The target was a phage gp6-like head-tail connector protein from Bacillales, and the binder was a nanobody. The site was a mostly helical surface, with a neighbouring loop, that mixed hydrophobic and acidic side chains.

Target sequence: MSSLENVKLILDLFNCNETEEQLINLYLSRAANFVKNYCQIIDIPENLTSVIEDIAVIKYQLRGVEGIKSEGKGSLSESYIDSLPLDIIQQLDAHKDDRMVDIV

Starting nanobody: EVQLVESGGGVVQPGGSLRLSCAASGFTSTIDIMYWYRQAAGIERELIASIREDGSTKYVDSVKGRFTISRDNSENTMYLQMNSLRAEDTGLYYCAAAGKTSGGFFPRANYWGQGTLVTVSS

Here is the predicted structure of the unmutated complex.
Amino acid sequence: MSSLENVKLILDLFNCNETEEQLINLYLSRAANFVKNYCQIIDIPENLTSVIEDIAVIKYQLRGVEGIKSEGKGSLSESYIDSLPLDIIQQLDAHKDDRMVDIV
Amino acid sequence: EVQLVESGGGVVQPGGSLRLSCAASGFTSTIDIMYWYRQAAGIERELIASIREDGSTKYVDSVKGRFTISRDNSENTMYLQMNSLRAEDTGLYYCAAAGKTSGGFFPRANYWGQGTLVTVSS
């Protein structure tokens, strides 16, 4: 299953047109870039693919709310991380820790 | 680990009916969502229906009103009742399942069957 297909399933997008697929791919690309920067990696390991997909889903679901909020002076251009659940951040942190930890 | 086995495919005339089954085995208590997909020759596999553990369902527009997905959680089996079949329903029908995954925030379709062939021809 591709990441596009996984995101479509998670979002319950049964009748997804080409424009919606392109939008989902944009969110996937943004999530991948964030993960690379956060984890300080060049290539995405396979075990982070699901985290990238989860981030893309979250950001996609927030896109309508962000449109409403962006009219204010609030810093919606602040950290990409501010809208991510702590569980997602902990998964990224655990990936970094697994490379260094000998004992729990 | 979960294994899925489809059955019930066959040859049927237009306007006819078939009932597909998907039997799940292994660590089935982890299954949250089950799906039916189909693949016609020369076309990418398409999602056609889903059912969650709570019984809520979704369908693509092309099968609404003709197909009914159901599941029996006590038997770990999902069904697809296909009525008013058309030539364009011909294809290989796959069962898929999404678990309450430990590796992601949202469930994923991690388990797949081998498929059962449905042929609608006169």
């Amino acid at each position: 299953m591709s990441s596009l297909e996984n995101v479509k399933l998670i979002l319950d997008l049964f009748n997804c047109n080409e424009t919606e697929e392109q939008l989902i791919n944009l969110y996937l690309s943004r999530a991948a870039n964030f993960v690379k920067n956060y984890c300080q990696i060049i290539d995405i390991p396979e075990n982070l693919t699901s985290v990238i997909e989860d981030i893309a889903v979250i950001k996609y679901q927030l896109r309508g709310v962000e449109g409403i909020k962006s009219e204010g002076k609030g810093s919606l251009s602040e950290s990409y991380i501010d809208s991510l659940p702590l569980d997602i951040i902990q998964q990224l942190d655990a990936h970094k820790d697994d490379r260094m930890v000998d004992i729990v | 680990e979960v294994q899925l086995v489809e059955s019930g495919g066959g040859v049927v005339q237009p306007g006819g009916s078939l009932r597909l089954s998907c039997a799940a085995s292994g660590f089935t208590s982890t299954i949250d969502i089950m799906y039916w997909y189909r693949q016609a020759a020369g076309i990418e596999r398409e999602l056609i229906a889903s059912i969650r553990e709570d019984g809520s369902t979704k369908y693509v527009d092309s099968v609404k009103g003709r197909f009914t997905i159901s599941r029996d959680n006590s038997e770990n089996t999902m069904y697809l009742q296909m009525n008013s079949l058309r030539a364009e329903d011909t294809g290989l029908y796959y069962c898929a399942a999404a678990g309450k995954t430990s590796g992601g925030f949202f469930p994923r379709a991690n388990y797949w069957g081998q498929g059962t062939l449905v042929t609608v021809s006169s």

On the target, Leu9 and Ile10 led into a loop bearing Asp12, Phe14 and Asn15, while another helical stretch presented Ser50, Glu53, Asp54, Val57 and Ile58. Numbering runs sequentially along each chain, without an antibody scheme. All structures and binding effects here came from computer models, and none was measured. Each mutant was made from, and compared with, the current lead: the best design up to that point.

## Mutant 1: Y35F

The binder's Tyr35, in CDR1, rested against target Leu9. With phenylalanine there, predicted affinity decreased. The complex could not be modelled reliably, so although the hydroxyl seemed to matter, its role was unclear.

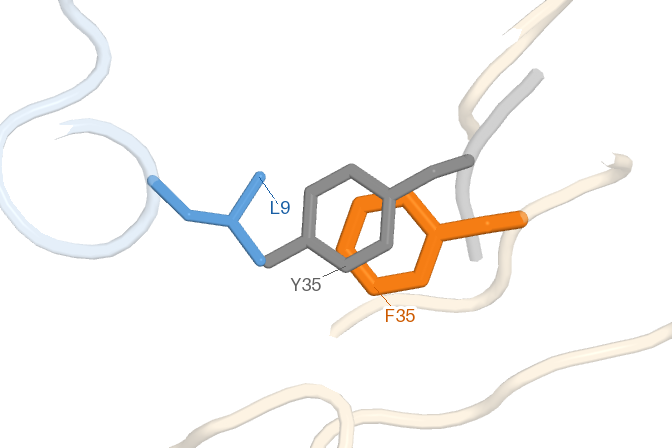
Y35F beside target Leu9, with the old side chain gray, the new one orange and target residues blue. In every panel, a dashed line is a polar contact in that particular model; the text goes by what most predictions agree on, which may be fewer bonds.

## Mutant 2: F105E

In CDR3, Phe105 lay against target Asp54, Pro85, Asp87 and Ile88, and its backbone hydrogen-bonded to Asp54. Glutamate was expected to hurt. No dependable arrangement emerged, plausibly because a negative charge had replaced an aromatic ring beside two aspartates.

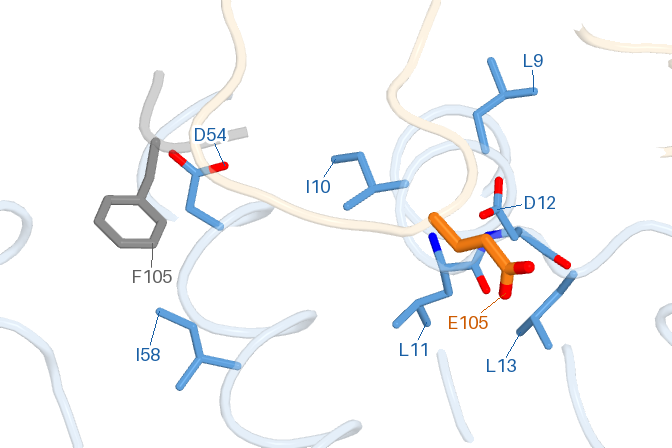
F105E laid onto the earlier design's pose, with target residues including Ile10, Asp54 and Ile58.

## Mutant 3: R108S

Arg108 of CDR3 formed salt bridges with target Glu53 and Asp54, touched Ile10 and Ser50, and hydrogen-bonded to that serine's backbone. The mutant was far less likely to bind, by the model. Its placement was uncertain, and serine probably lacked both the charge and the reach for this acidic patch.

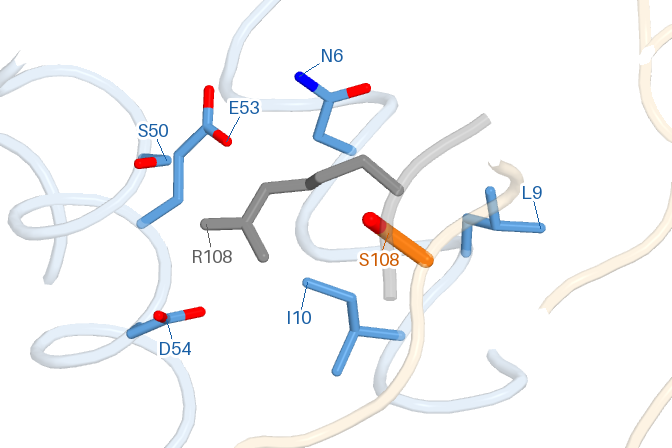
R108S with target Ile10, Ser50, Glu53 and Asp54.

## Mutant 4: G104S

Gly104 in CDR3 only grazed target Ser50 and Asp54. Predicted affinity increased with serine, and this mutant became the current lead. Serine made the same faint contacts, while binder Val60 lost its contact with target Phe14. Neither observation explained the gain, though a small side chain may have steadied the loop.

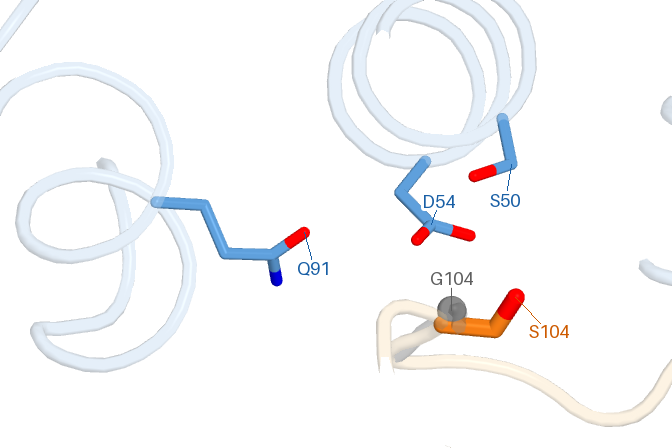
G104S with target Ser50, Asp54 and Gln91.

## Mutant 5: S50I

The binder's own Ser50, in CDR2, sat against target Phe14. The isoleucine mutant was expected to be a much weaker binder, and it had no trustworthy bound structure. A hydrophobic side chain often suits an aromatic neighbour, but there may have been no room for one this large.

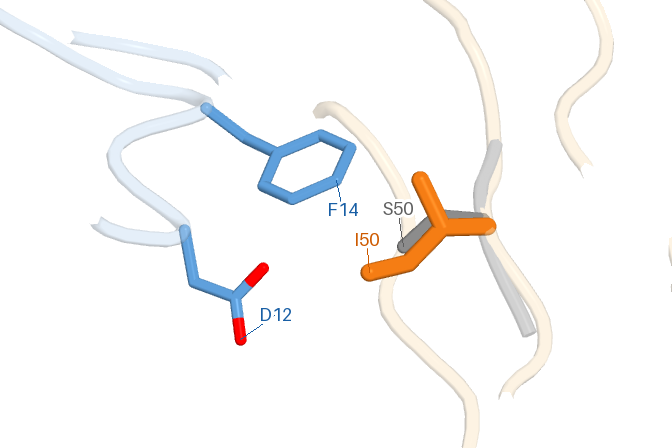
S50I with target Asp12 and Phe14.

## Mutant 6: F106R

Phe106 of CDR3 nestled among target Ile10, Asp54, Val57 and Ile58, with a hydrogen bond from its backbone to Asp54. Predicted affinity fell sharply with arginine. The model found no convincing fit, suggesting that a charge was costly in this mostly hydrophobic patch, even with an aspartate nearby.

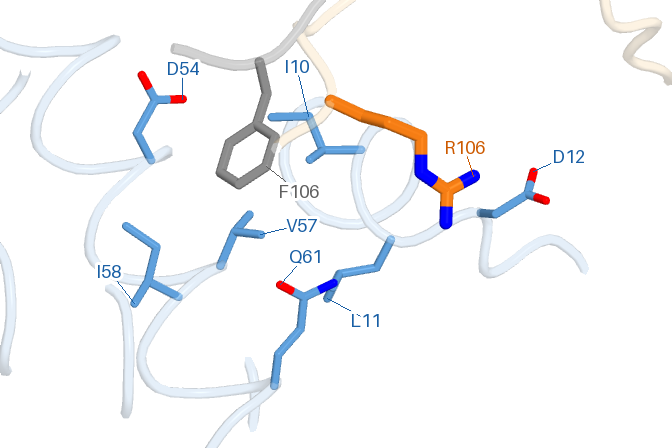
F106R with target Ile10, Asp54, Val57 and Ile58.

## Mutant 7: R108Q

In the current lead, binder Arg108 touched target Asn6, Ile10 and Ser50 and paired with Glu53 and Asp54. Glutamine was expected to hurt badly, and the binding geometry became uncertain. An amide can donate hydrogen bonds, but that apparently could not replace the salt bridges.

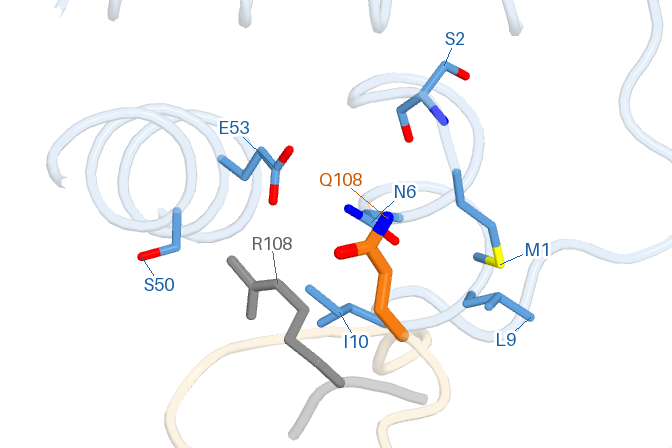
R108Q laid onto the earlier design's pose, with target Asn6, Ile10, Ser50 and Glu53.

## Mutant 8: S50H

Histidine replaced binder Ser50, the neighbour of target Phe14. By the model, binding became much less likely. No reliable complex was obtained, and with both a ring and a branched chain disfavored, crowding was the simplest inference.

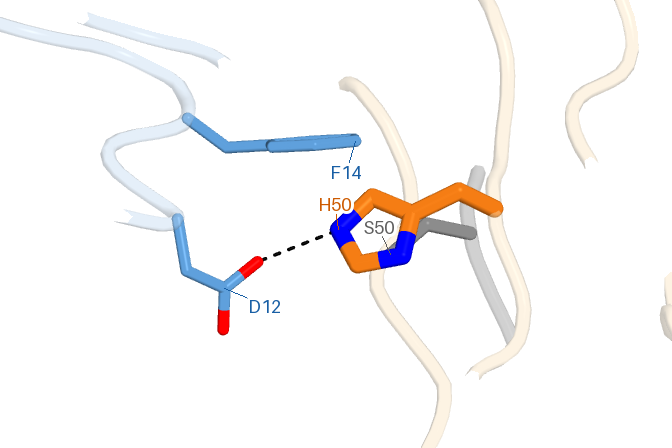
S50H with target Asp12 and Phe14.

## Mutant 9: F105Y

Binder Phe105 now contacted target Asp54, Ile58, Pro85 and Ile88. Tyrosine left predicted affinity about the same and was not carried forward. It kept those contacts and the backbone hydrogen bond to Asp54, and also reached target Asp87. The shared aromatic ring seemed to be what counted.

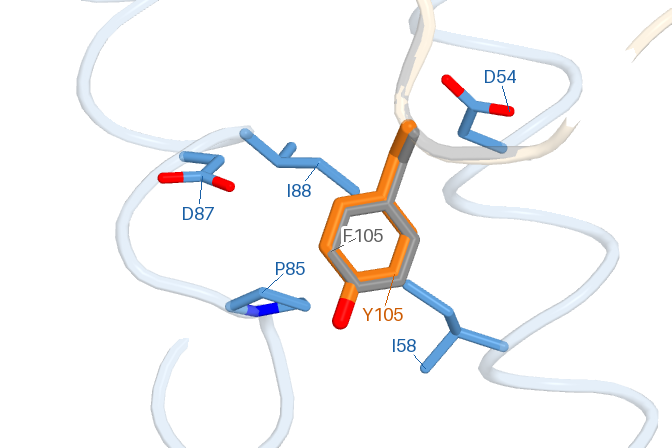
F105Y with target Asp54, Ile58, Pro85, Asp87 and Ile88.

## Mutant 10: K58N

Lys58 in CDR2 lay against target Asp12 and Phe14, forming a salt bridge with Asp12 and a hydrogen bond to its backbone. The asparagine mutant was expected to be a stronger binder and became the current lead, with G104S retained.

Asn58 exchanged the salt bridge for a hydrogen bond and kept the other contacts, while binder Val60 regained target Phe14. The shorter amide may have matched this loop more closely than a flexible lysine did.

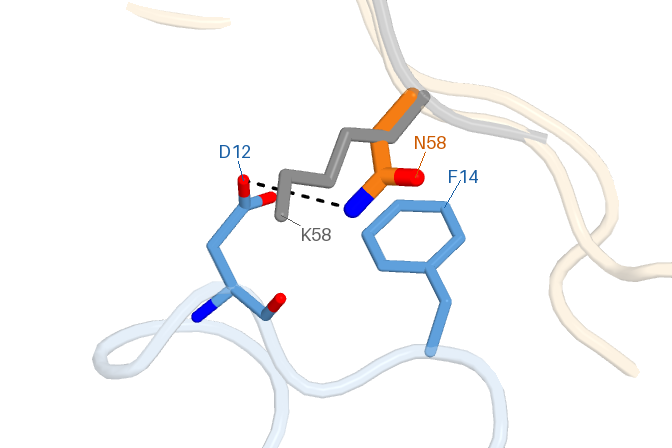
K58N with target Asp12 and Phe14.

## Mutant 11: R108I

Binder Arg108 still touched target Ile10, bonded to the backbone of target Ser50 and bridged to Glu53 and Asp54. Isoleucine brought a large decrease in predicted affinity and left the complex poorly defined. Hydrophobic contact evidently offered no substitute for a long, positively charged side chain.

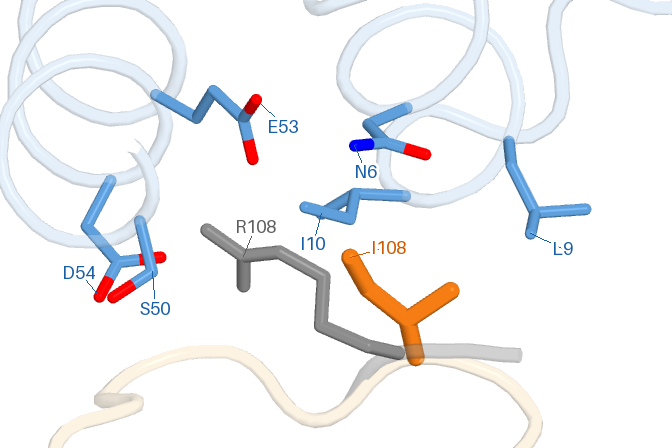
R108I with target Ile10, Ser50, Glu53 and Asp54.

## Mutant 12: P107V

Pro107 in CDR3 made only glancing contact with target Ile10. Valine was expected to hurt greatly, and the nanobody could not be placed with confidence. So slight a contact did not explain the loss, but proline's rigid backbone may have oriented binder Phe106 and Arg108 on either side.

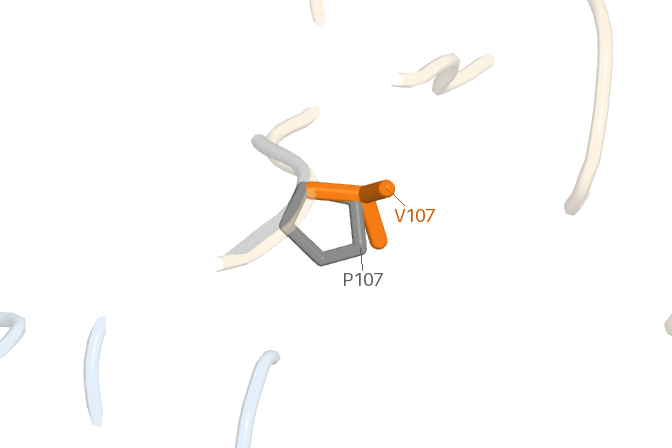
P107V, with no target residue close enough to be drawn.

## Mutant 13: N58A

Binder Asn58 hydrogen-bonded to the side chain and backbone of target Asp12 and also touched Phe14. With alanine, the design was far less likely to bind, by the model. Only the Phe14 contact survived, which pointed to the polar bonds with Asp12 as this position's main contribution.

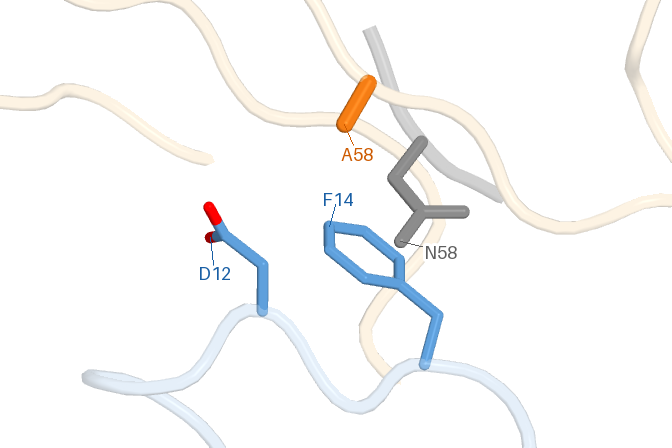
N58A with target Asp12 and Phe14.

## Mutant 14: R52N

Arg52 of CDR2 merely brushed target Ile10 and Asp12 in the current lead, though it had formed a salt bridge with Asp12 at the start. Predicted affinity decreased with asparagine. The new residue made no consistent target contact, and binder Asn58 lost its packing against Asp12 and its bond to that residue's backbone. A long, basic side chain may have helped hold the target loop in place.

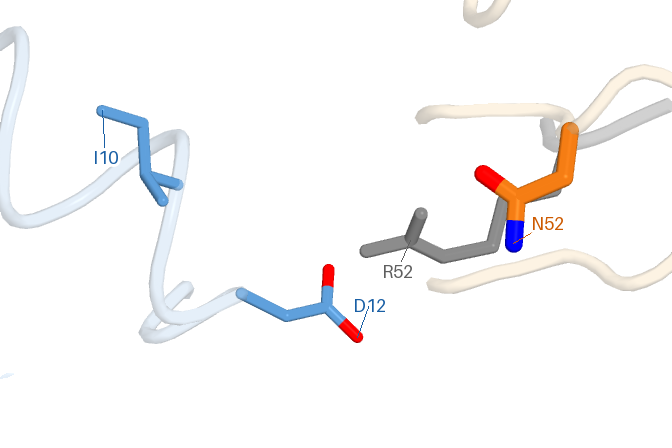
R52N with target Ile10 and Asp12.

## Mutant 15: R52K

Lysine took the place of binder Arg52, at the edge of target Ile10 and Asp12. The edit was expected to make little difference, so arginine stayed. Lys52 lightly touched Asp12, consistent with positive charge and length mattering more than exact shape.

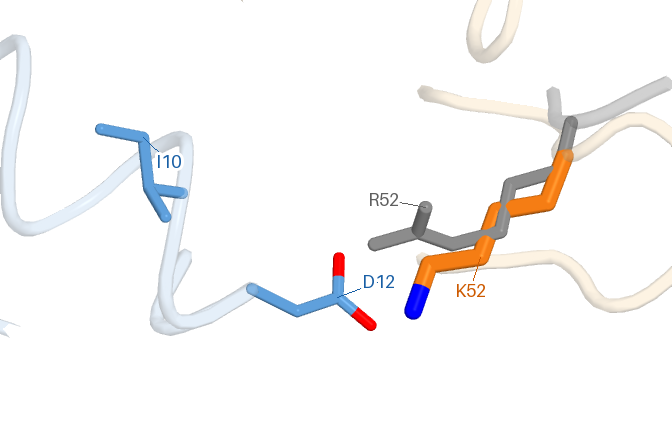
R52K with target Ile10 and Asp12.

## Mutant 16: F106L

Binder Phe106, set against target Ile10, Asp54, Val57 and Ile58, was changed to leucine. The result was expected to be a far weaker binder and gave no credible bound arrangement. Taken with the arginine mutant, this suggested that the patch needed a broad, flat ring as well as hydrophobicity.

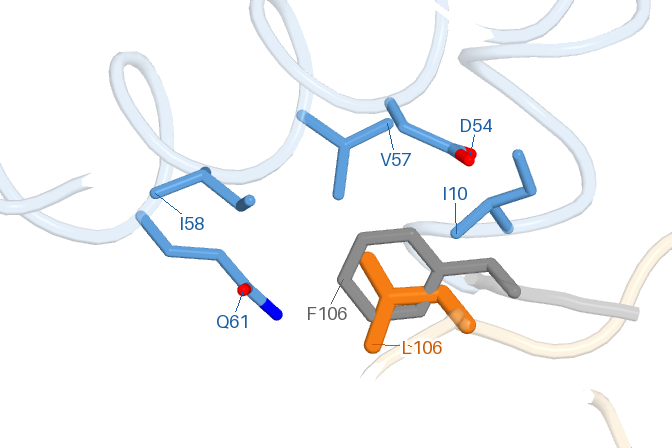
F106L with target Ile10, Asp54, Val57, Ile58 and Gln61.

## Mutant 17: Y59W

Tyr59 in CDR2 hydrogen-bonded through its backbone to target Asn15. Predicted affinity was essentially unchanged with tryptophan, which was not kept. Trp59 made the same bond, and a backbone contact presumably depended little on which ring was attached.

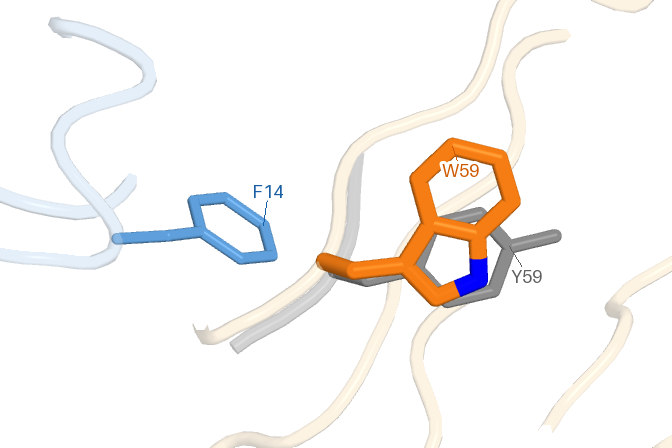
Y59W beside target Phe14.

## Mutant 18: S104V

Binder Ser104 skimmed target Ser50 and Asp54. Valine was expected to hurt severely. It touched the same residues just as lightly, while binder Phe105 gained contact with target Asp87 and binder Asn58 stopped packing against target Asp12. These shifts gave no clear explanation, but a branched side chain may have strained a loop that accommodated glycine and serine.

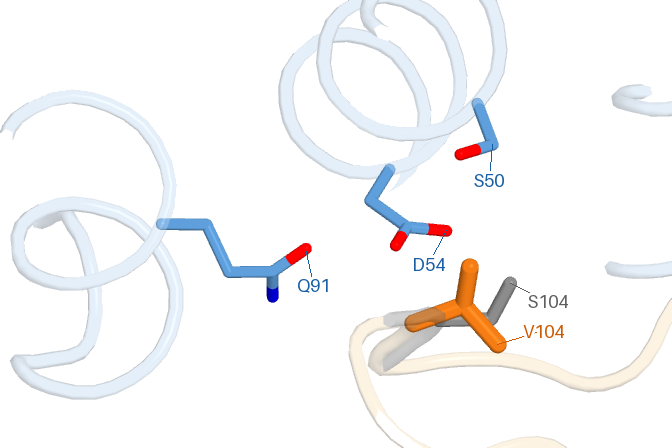
S104V with target Ser50, Asp54 and Gln91.

## Mutant 19: A109I

Ala109 in CDR3 scarcely reached target Leu9. Isoleucine was expected to help, and the mutant became the current lead. Ile109 settled against target Met1 and Leu9, probably covering hydrophobic surface that alanine had been too short to use.

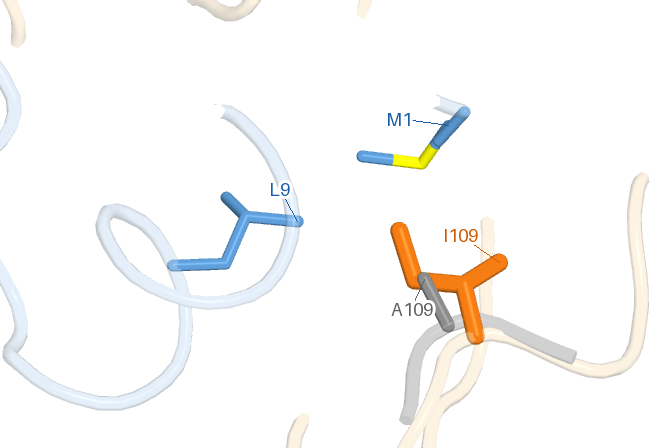
A109I with target Met1 and Leu9.

## What the predictions favored

The best design overall carried K58N/G104S/A109I. It was expected to be a much stronger binder than the start, and its interface was modelled with confidence.

Final nanobody: EVQLVESGGGVVQPGGSLRLSCAASGFTSTIDIMYWYRQAAGIERELIASIREDGSTNYVDSVKGRFTISRDNSENTMYLQMNSLRAEDTGLYYCAAAGKTSGSFFPRINYWGQGTLVTVSS

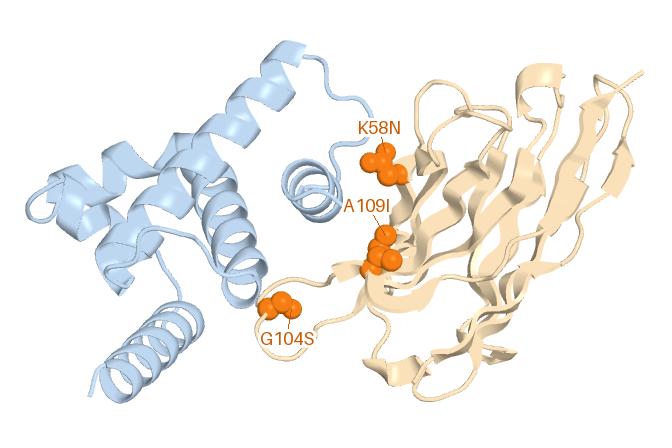
The whole final complex, with the target pale blue, the binder pale orange and the K58N/G104S/A109I side chains as orange spheres.

Against the target's helices, the predictions favored a CDR3 with arginine at 108 for target Glu53 and Asp54, and phenylalanine at 106 for target Ile10, Val57 and Ile58. Binder position 105 accepted phenylalanine or tyrosine, and isoleucine at 109 suited target Met1 and Leu9. Serine at 104 and proline at 107 were preferred despite making little contact, perhaps because they shaped the loop.

Around target Asp12, the preferred binder residues were a hydrogen-bonding asparagine at 58 and arginine or lysine at 52. Binder Tyr35 and Leu47 covered target Leu9 and Phe14, with a small serine at binder position 50 beside Phe14. The backbones of binder Tyr59 and Asp61 held target Asn15.

The changes to avoid in the binder, by these predictions, were removing the charge at 108 or 52, replacing the ring at 106, putting an acid at 105 and adding bulk at 50. Valine at 104 or 107 was also disfavored, as was stripping the polar group from 35 or 58.